Side-chain swaps in a nanobody designed against a cytochrome c oxidase subunit

The target was a cytochrome c oxidase subunit from seed plants (Spermatophyta).

Target sequence: MADEIELKTAPADFRFPTTNQTRHCFTRYIEFHRCLQAKGEESGECERFARYYRSLCPGEWIERWNEQRENGTFPGPL

Starting nanobody, numbered sequentially rather than by an antibody scheme: QVQLVESGGGLVQAGGSLRLACIASGRTYDLNAMAWFRQAPGKEREFVAAINLHLYKTYYGESVKGRFTISRDNAKNTVYLQMNRLKPEDTAVYFCAARVSYGKSIPDPDTYDFWGQGTQVTVSS

Predicted starting complex, target first:
């Protein structure tokens, strides 16, 4: 029986349906948040990273990851 | 698009307290910051407070520092403004605002993309 509780840590990139493309969205999301933590909101340096992950990632993934970061359960290195 | 709805305004005596709430709905996952502005009759809109939704860093206008506290409910798309030791000069329509962009002046209302309808706060002498 397939175990539906086993979820991928990074969903497939819907624009490029390969494993490598799936990881682009997750990587861009992490890059943005690392930039924001390092540079702060007042710096404009992170805006480009924000645009990248917003263009690559489905809204549902962003929403889930935002929730996970708030709850301390985010599966990435943040 | 994002919709913002304010609540919690009203009439209060000087020295009293009020707590405003702003509920965001719609495409809220791209929001960077939420803020409160206020506008008294015949005056320009004044920055009150803001919070970055990812860093939880808070910002306050000088006239409200130490008296007002902005906070966020992690379980909801809701930002609160706790207003203590209210003064008659705090009387205004209070607007919730939100934005998606970074690297712009926090107190500048022109950098905010979404606005609520406003809620009236009246502080009597």
């Amino acid at each position: 029986m397939a175990d539906e509780i086993e979820l991928k840590t990074a969903p497939a990139d819907f624009r490029f349906p390969t494993t490598n493309q799936t990881r682009h969205c997750f990587t861009r999301y992490i890059e943005f948040h690392r930039c924001l933590q390092a540079k702060g909101e007042e710096s404009g340096e992170c805006e480009r990273f924000a645009r990248y992950y917003r263009s690559l990632c489905p809204g549902e993934w962003i929403e889930r990851w935002n929730e996970q970061r708030e709850n301390g359960t985010f599966p990435g290195p943040l | 698009q994002v919709q913002l709805v304010e609540s919690g305004g009203g009439l209060v005596q000087a020295g009293g307290s009020l707590r405003l709430a702003c509920i965001a709905s719609g495409r809220t996952y791209d929001l960077n910051a939420m803020a409160w502005f206020r506008q008294a009759p015949g005056k320009e809109r004044e920055f009150v407070a803001a919070i970055n939704l990812h860093l939880y860093k808070t910002y306050y206008g000088e006239s409200v520092k130490g008296r007002f506290t902005i906070s966020r409910d992690n379980a909801k798309n809701t930002v609160y403004l706790q207003m203590n030791r209210l003064k008659p000069e705090d009387t205004a329509v209070y607007f919730c605002a939100a934005r998606v962009s970074y690297g712009k002046s926090i107190p500048d209302p022109d950098t905010y993309d979404f606005w609520g309808q406003g809620t009236q706060v009246t502080v009597s002498s």

All structures and outcomes below were computed predictions, and none was measured in a laboratory.

Mutant 1. Swapping binder Val100 to Glu was flagged as probably neutral for predicted affinity. Val100, in the CDR3 loop, had formed a backbone hydrogen bond with target Arg54, whereas Glu100 only grazed that residue. A carboxylate can pair with arginine, but no salt bridge formed here. The starting design remained the parent sequence.

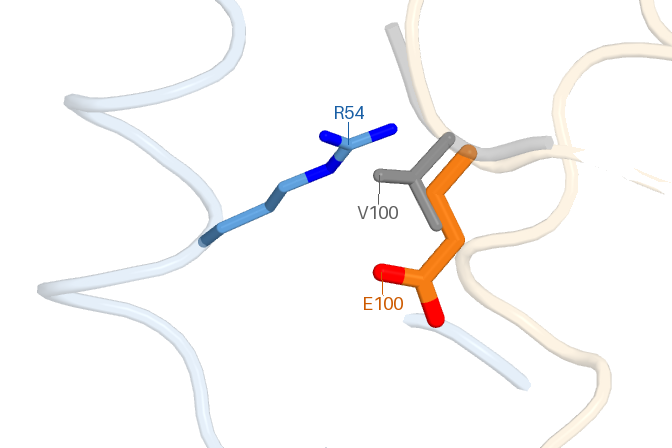
Binder Val100 to Glu beside target Arg54, with the old side chain in gray, the new one in orange and the target in blue. These views use one predicted model apiece and draw its polar contacts as dashes; some don't hold up in repeat predictions, and the text doesn't count them.

Mutant 2. With Asn52 changed to Pro, the binder was predicted to track the parent sequence closely. This CDR2 position lost its hydrogen bond to target Glu41 but still rested against it. Binder His54 left target Leu36, while new contacts, including a backbone hydrogen bond between binder Ile106 and target Glu42, may have offset the losses. The swap was not kept.

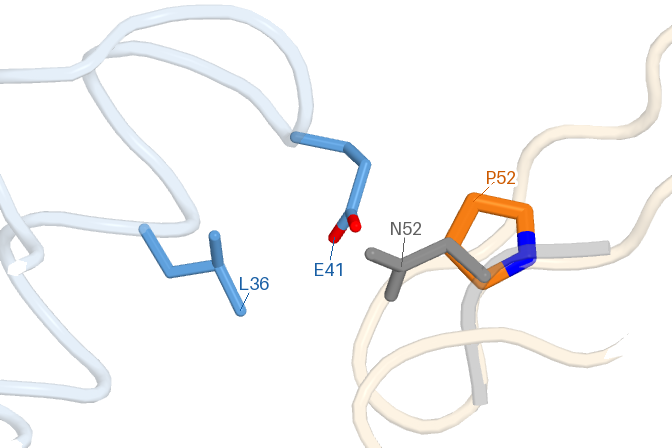
Binder Asn52 to Pro, with target Leu36 and Glu41.

Mutant 3. Gly103 to Met on the binder sent predicted binding down relative to the parent sequence. Gly103, in CDR3, had shared a main-chain hydrogen bond with the backbone of target Glu41. The mutant could not be placed reliably on the target, so no new contacts were available to explain the loss. Glycine was retained.

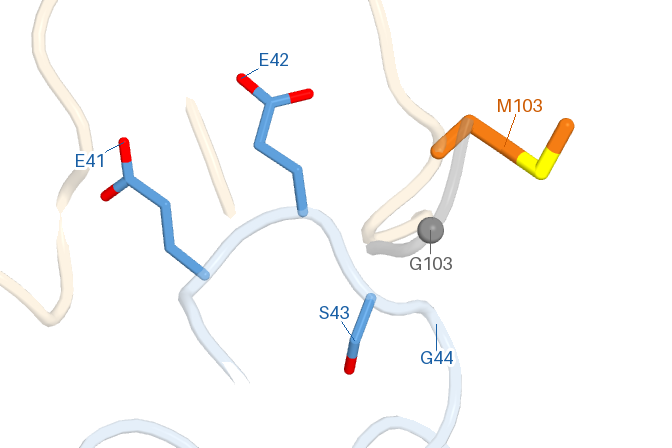
Binder Gly103 to Met, with target Glu41, Glu42, Ser43 and Gly44.

Mutant 4. When Leu55 to Thr was introduced into the parent sequence, modelled binding was weakened. The CDR2 leucine had lain against target Leu36, Gln37 and Gly40, where a helix gives way to a loop. Threonine is shorter and more polar and may have covered this patch poorly, although the mutant's position on the target was too uncertain to tell. Leucine stayed.

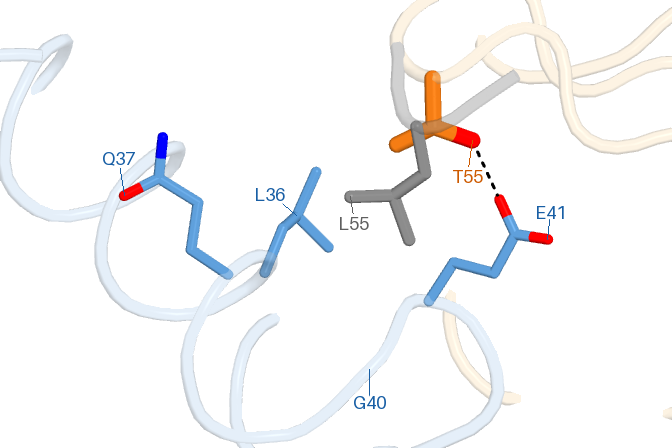
Binder Leu55 to Thr, with target Leu36, Gln37, Gly40 and Glu41.

Mutant 5. Checked in silico, binder Val100 to Met appeared to make little difference. Met100 kept the backbone hydrogen bond to target Arg54 and added no other contact. A bond made through the main chain can survive a change of side chain, which probably explained the tolerance. The parent sequence was unchanged.

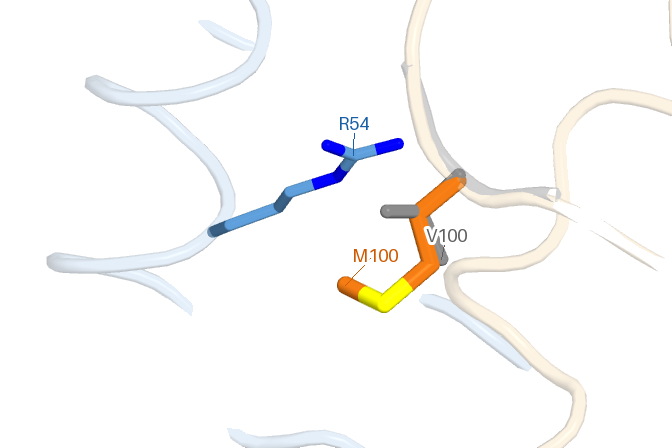
Binder Val100 to Met, with target Arg54.

Mutant 6. Binder Leu55 to Pro was flagged for a possible loss of predicted affinity. No dependable arrangement of the complex emerged to show what became of the contacts with target Leu36, Gln37 and Gly40. Proline constrains the backbone and, like threonine, lacks the reach of leucine, so both swaps suggested a need for a longer nonpolar side chain. The mutant was discarded.

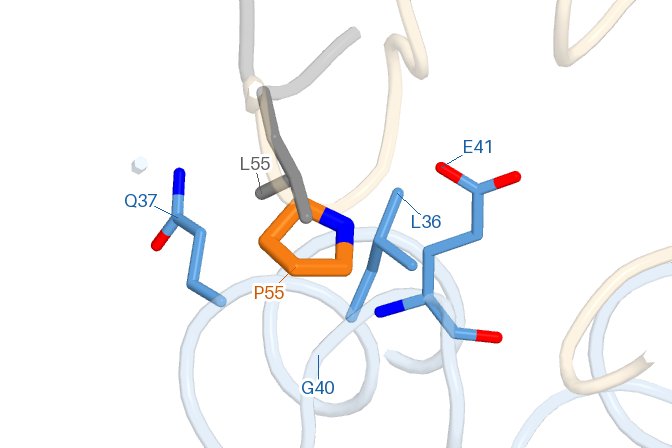
Binder Leu55 to Pro, laid onto the earlier design's pose, with target Leu36, Gln37, Gly40 and Glu41.

Mutant 7. With Tyr29 changed to Thr, the binder was expected to underperform the parent sequence. Tyr29, in CDR1, had covered target Gly59, Ile62 and Glu63 and made a backbone hydrogen bond with target Asn66. A small threonine probably could not span this helical surface as the aromatic ring had, though the mutant's binding mode was unresolved. Tyrosine was kept.

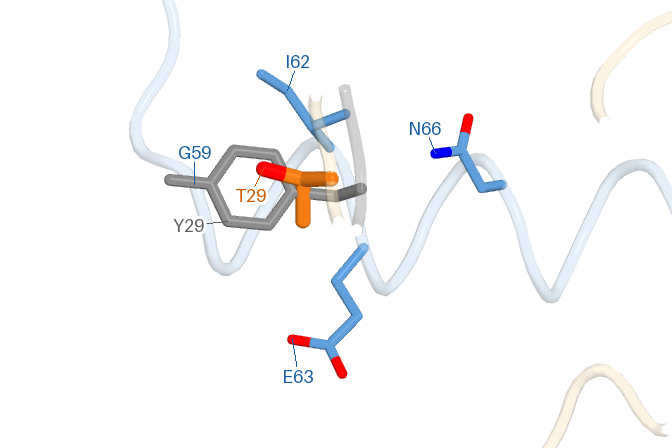
Binder Tyr29 to Thr, with target Gly59, Ile62, Glu63 and Asn66.

Mutant 8. When Tyr102 to Ile was introduced into the parent sequence, predicted binding improved. The CDR3 tyrosine had touched target Phe32, Leu36 and Glu41. Of these, isoleucine kept Phe32, and it preserved the backbone hydrogen bond to target Glu47. Binder His54 now reached target Phe32, and binder Leu55 reached target Glu41. The compact aliphatic side chain may have suited the phenylalanine while letting CDR2 settle closer. This mutant became the parent sequence.

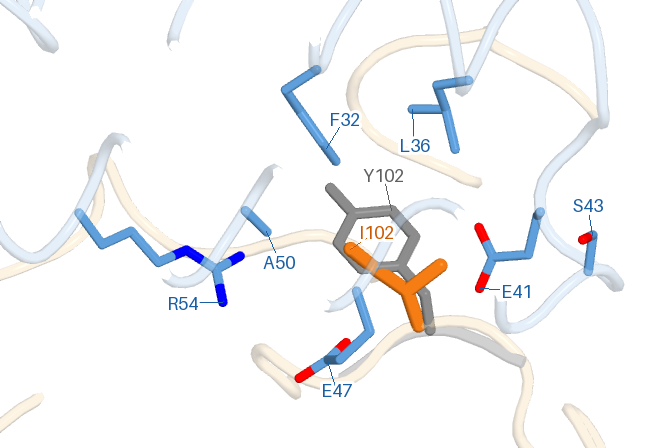
Binder Tyr102 to Ile, with target residues including Phe32, Leu36, Glu41 and Glu47.

Mutant 9. Evaluated computationally, binder Asn32 to Met looked like a large upgrade. This CDR1 position exchanged a hydrogen bond to target Glu41 for packing against target Phe32. Binder Ile102 added contact with target Cys46, and binder Tyr59 engaged target Glu41. In return, binder Leu55 and Arg99 let go of that glutamate, and binder His54 left Phe32. The flexible thioether of methionine fits well against aromatic rings, so better burial of Phe32 was a plausible source of the gain. The swap was carried forward alongside Ile102.

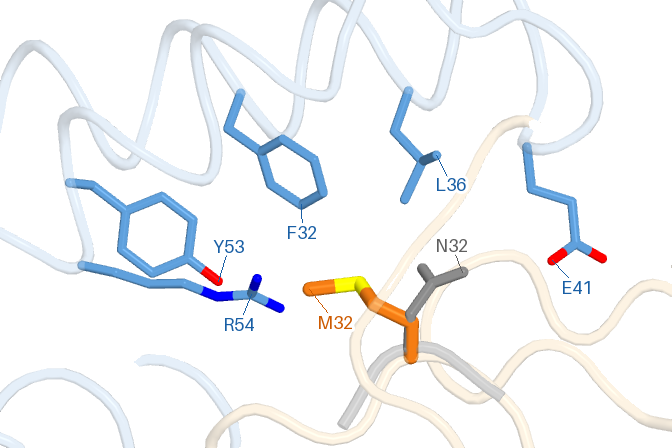
Binder Asn32 to Met, with target Phe32, Leu36, Glu41, Tyr53 and Arg54.

Mutant 10. Binder Val100 to Thr registered as probably having little effect on computed affinity. Threonine resembles valine in shape, and the backbone hydrogen bond to target Arg54 persisted, although binder Ile106 slipped off target Glu41. Charged, nonpolar and polar replacements had now all been tolerated at this position. The swap was not adopted.

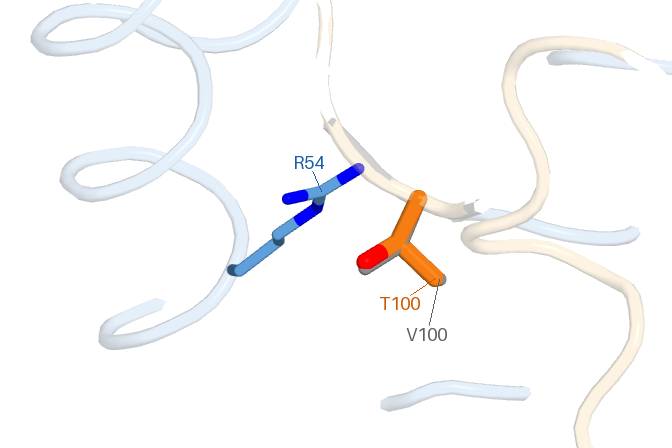
Binder Val100 to Thr, with target Arg54.

Mutant 11. With Ile106 changed to Tyr, the binder was predicted to fall far short of the parent sequence. The new CDR3 tyrosine still lay against target Glu41 and even added a hydrogen bond to it. Binder Leu55, however, shifted from target Gln37 to Glu41, and binder Ile102 lost target Phe32. The bulky ring may have displaced nonpolar packing that was worth more than the new bond. The swap was rejected.

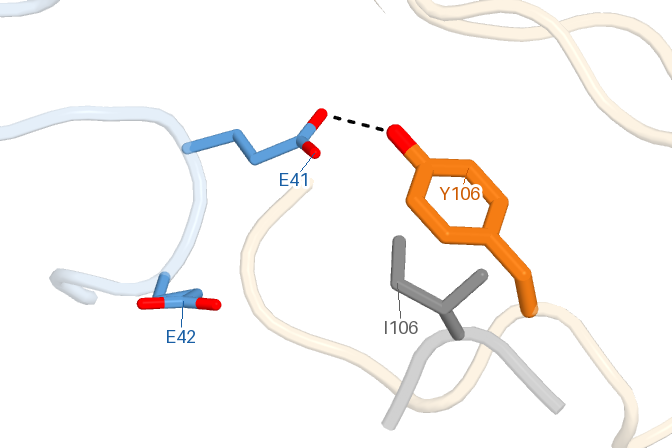
Binder Ile106 to Tyr, with target Glu41 and Glu42.

Mutant 12. Ile106 to Ala on the binder lowered modelled binding relative to the parent sequence. Alanine gave up the packing against target Glu41 and only brushed Glu42. Binder Leu55 and Arg99 regained Glu41, but binder Ile102 lost target Cys46 and Glu47, including its backbone hydrogen bond. Both a larger and a smaller residue had thus disturbed Ile102, suggesting that Ile106 helped to position CDR3. It was retained.

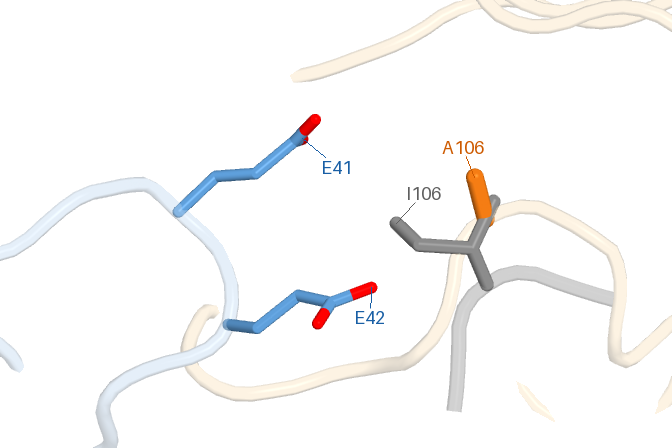
Binder Ile106 to Ala, with target Glu41 and Glu42.

Mutant 13. When Asp30 to Leu was introduced into the parent sequence, predicted binding was weakened. Leucine preserved this CDR1 position's packing and backbone hydrogen bond with target Arg54 but, being uncharged, could not keep the salt bridge. Removing a negative charge beside the arginine was the likely cost, and a new contact between binder Leu55 and target Glu41 did not make up for it. Aspartate stayed.

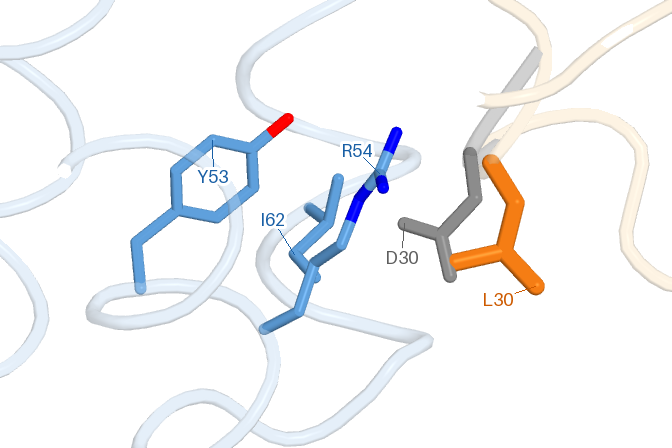
Binder Asp30 to Leu, with target Tyr53, Arg54 and Ile62.

Mutant 14. Checked in silico, the reversion of binder Ile102 to Tyr looked like a large downgrade. Tyrosine kept contact with target Phe32, Cys46 and Glu47 and spread onto Glu41 and Gly44, while binder Ile106 engaged target Glu42. The backbone hydrogen bond to Glu47, however, was lost. Tyrosine had made that bond in the starting design, so the ring may have fitted less easily once binder Met32 also lay against Phe32. Isoleucine was kept.

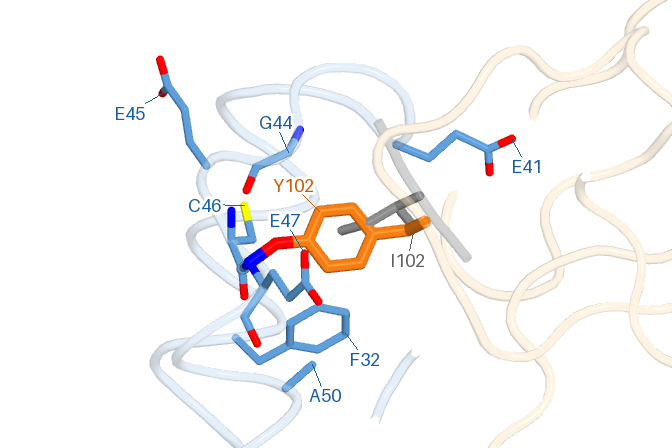
Binder Ile102 to Tyr, with target residues including Phe32, Glu41, Gly44, Cys46 and Glu47.

Mutant 15. The paired binder swaps Ile102 to Leu and Ile106 to Ala were flagged for a possible large loss of predicted affinity. Leu102 touched target Phe32, Leu36, Glu41 and Cys46 and kept the backbone hydrogen bond to Glu47, though not the packing against it. Ala106 had no lasting contact with the target, and binder Leu55 and Arg99 returned to Glu41. Ala106 alone had been less damaging, which suggested an added cost from leucine in this combination. Neither swap was kept.

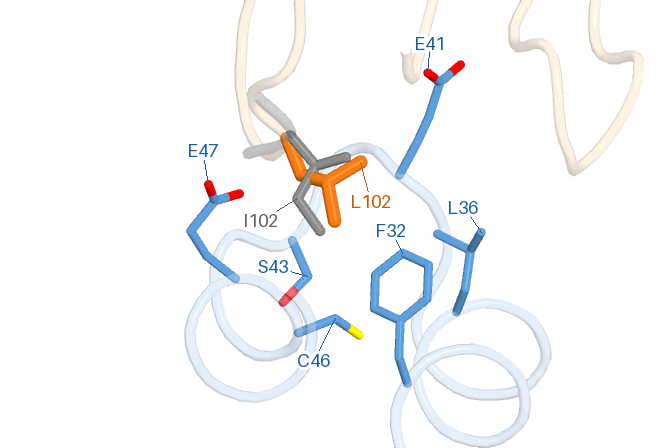
Binder Ile102 to Leu, with target residues including Phe32, Leu36, Glu41, Cys46 and Glu47.

Mutant 16. With Asn52 to Ser and Pro107 to Arg both included, the binder was predicted to outbind the parent sequence. The smaller Ser52 kept the hydrogen bond to target Glu41 without pressing against it. Binder Tyr59 withdrew from that glutamate, while binder Leu55 met it and binder Arg99 restored its salt bridge. Binder Ile106 gained a backbone hydrogen bond to target Glu42, and binder His54 left target Leu36. Position 107, in CDR3, made no persistent target contact before or after, but arginine may have relaxed the loop or complemented the target's acidic residues from a distance. The two effects could not be separated, and both swaps entered the parent sequence.

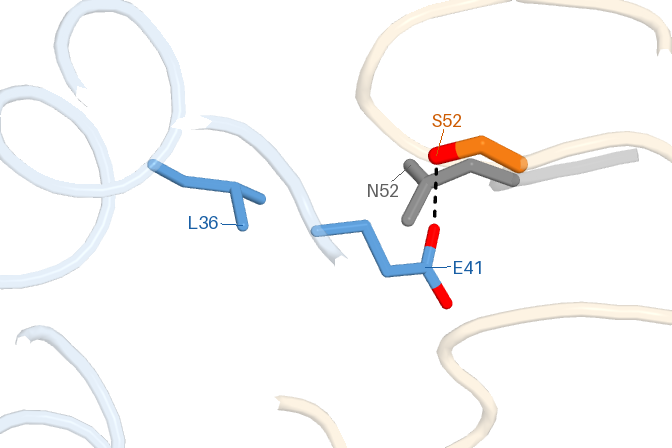
Binder Asn52 to Ser, with target Leu36 and Glu41.

Mutant 17. Asp30 to Glu together with His54 to Gly on the binder left computed binding flat. Glu30 kept the negative charge, packing and backbone hydrogen bond at target Arg54, but not the salt bridge. Binder Gly54 lost the packing that histidine had made with target His33 and formed backbone hydrogen bonds with target Glu41 and Arg69. Among other shifts, binder Tyr56 reached target Glu70 and binder Arg99 lost its salt bridge. Gains and losses may have cancelled, and the pair was not carried forward.

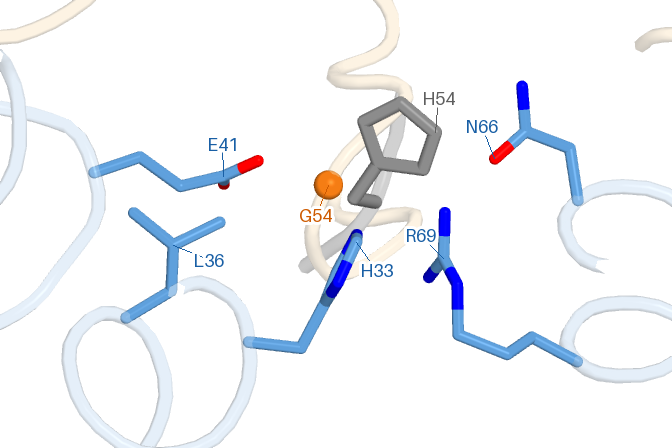
Binder His54 to Gly, with target His33, Leu36, Glu41, Asn66 and Arg69.

Mutant 18. When Gly103 to Arg was introduced into the parent sequence, predicted binding was essentially unchanged. Arg103 gave up the main-chain hydrogen bond with target Glu41 and lay against Glu47, while binder Ile102 gained a main-chain bond with target Gly44. Binder Tyr59 bonded to Glu41 again, and binder Arg99 traded its salt bridge for a bond to that residue's backbone. Glycine was therefore not indispensable. Arginine may have suited this acidic region better than methionine had, although the two were tried in different parent sequences. The swap was not kept.

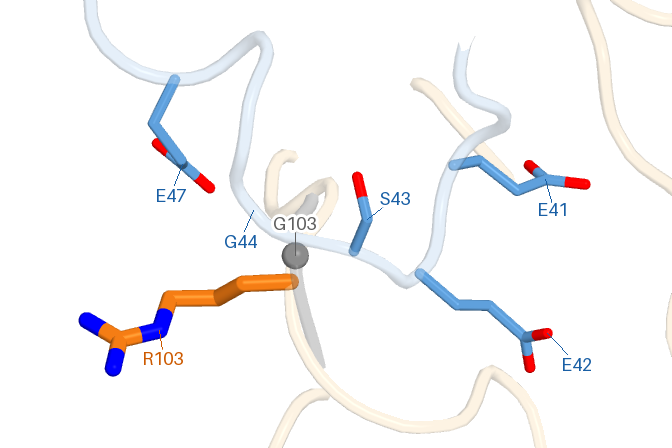
Binder Gly103 to Arg, with target Glu41, Glu42, Ser43, Gly44 and Glu47.

The best design overall was mutant 16, which carried Asn32 to Met, Asn52 to Ser, Tyr102 to Ile and Pro107 to Arg. It was predicted to bind far better than the starting nanobody, and its interface was modelled with confidence.

Final sequence: QVQLVESGGGLVQAGGSLRLACIASGRTYDLMAMAWFRQAPGKEREFVAAISLHLYKTYYGESVKGRFTISRDNAKNTVYLQMNRLKPEDTAVYFCAARVSIGKSIRDPDTYDFWGQGTQVTVSS

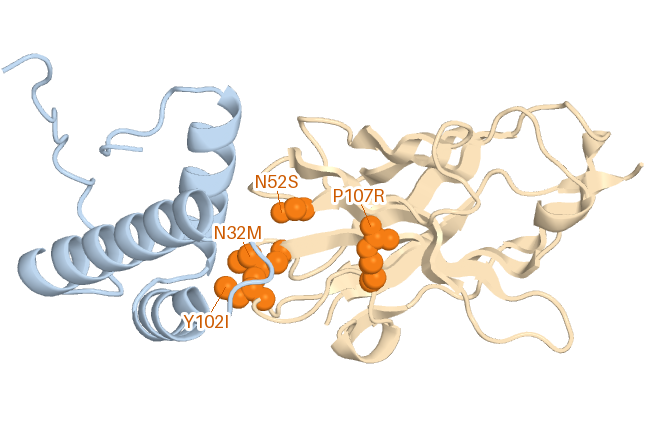
The whole final complex, with the target in pale blue, the binder in pale orange and the side chains that differ from the start as orange spheres.

Taken together, the predictions favored nonpolar, nonaromatic side chains against target Phe32, supplied by binder Met32 and Ile102. They also favored keeping the broad ring of binder Tyr29 on the target helix around Ile62, and the long aliphatic side chain of binder Leu55 across target Leu36, Gln37 and Gly40. Beside target Arg54, an acidic residue at binder position 30 was preferred to leucine.

Around target Glu41 and Glu42, the favored arrangement combined a small hydrogen-bonding residue at binder position 52, a salt bridge from binder Arg99, and backbone bonds from binder Gly103 and the medium-sized Ile106. Ser52 and Arg107 were supported only as a pair. Binder His54 and the framework residue Arg72 added polar contacts with target Arg69 and Glu70, respectively, though neither was varied alone. Binder position 100 accepted every side chain tried without benefit.

On the binder, the predictions argued against tyrosine at 102, tyrosine or alanine at 106, shorter residues at 29 and 55, and methionine at 103. Extra contacts were no guarantee of a better predicted binder, particularly when they came at the expense of the hold that position 102 had on target Phe32 and Glu47.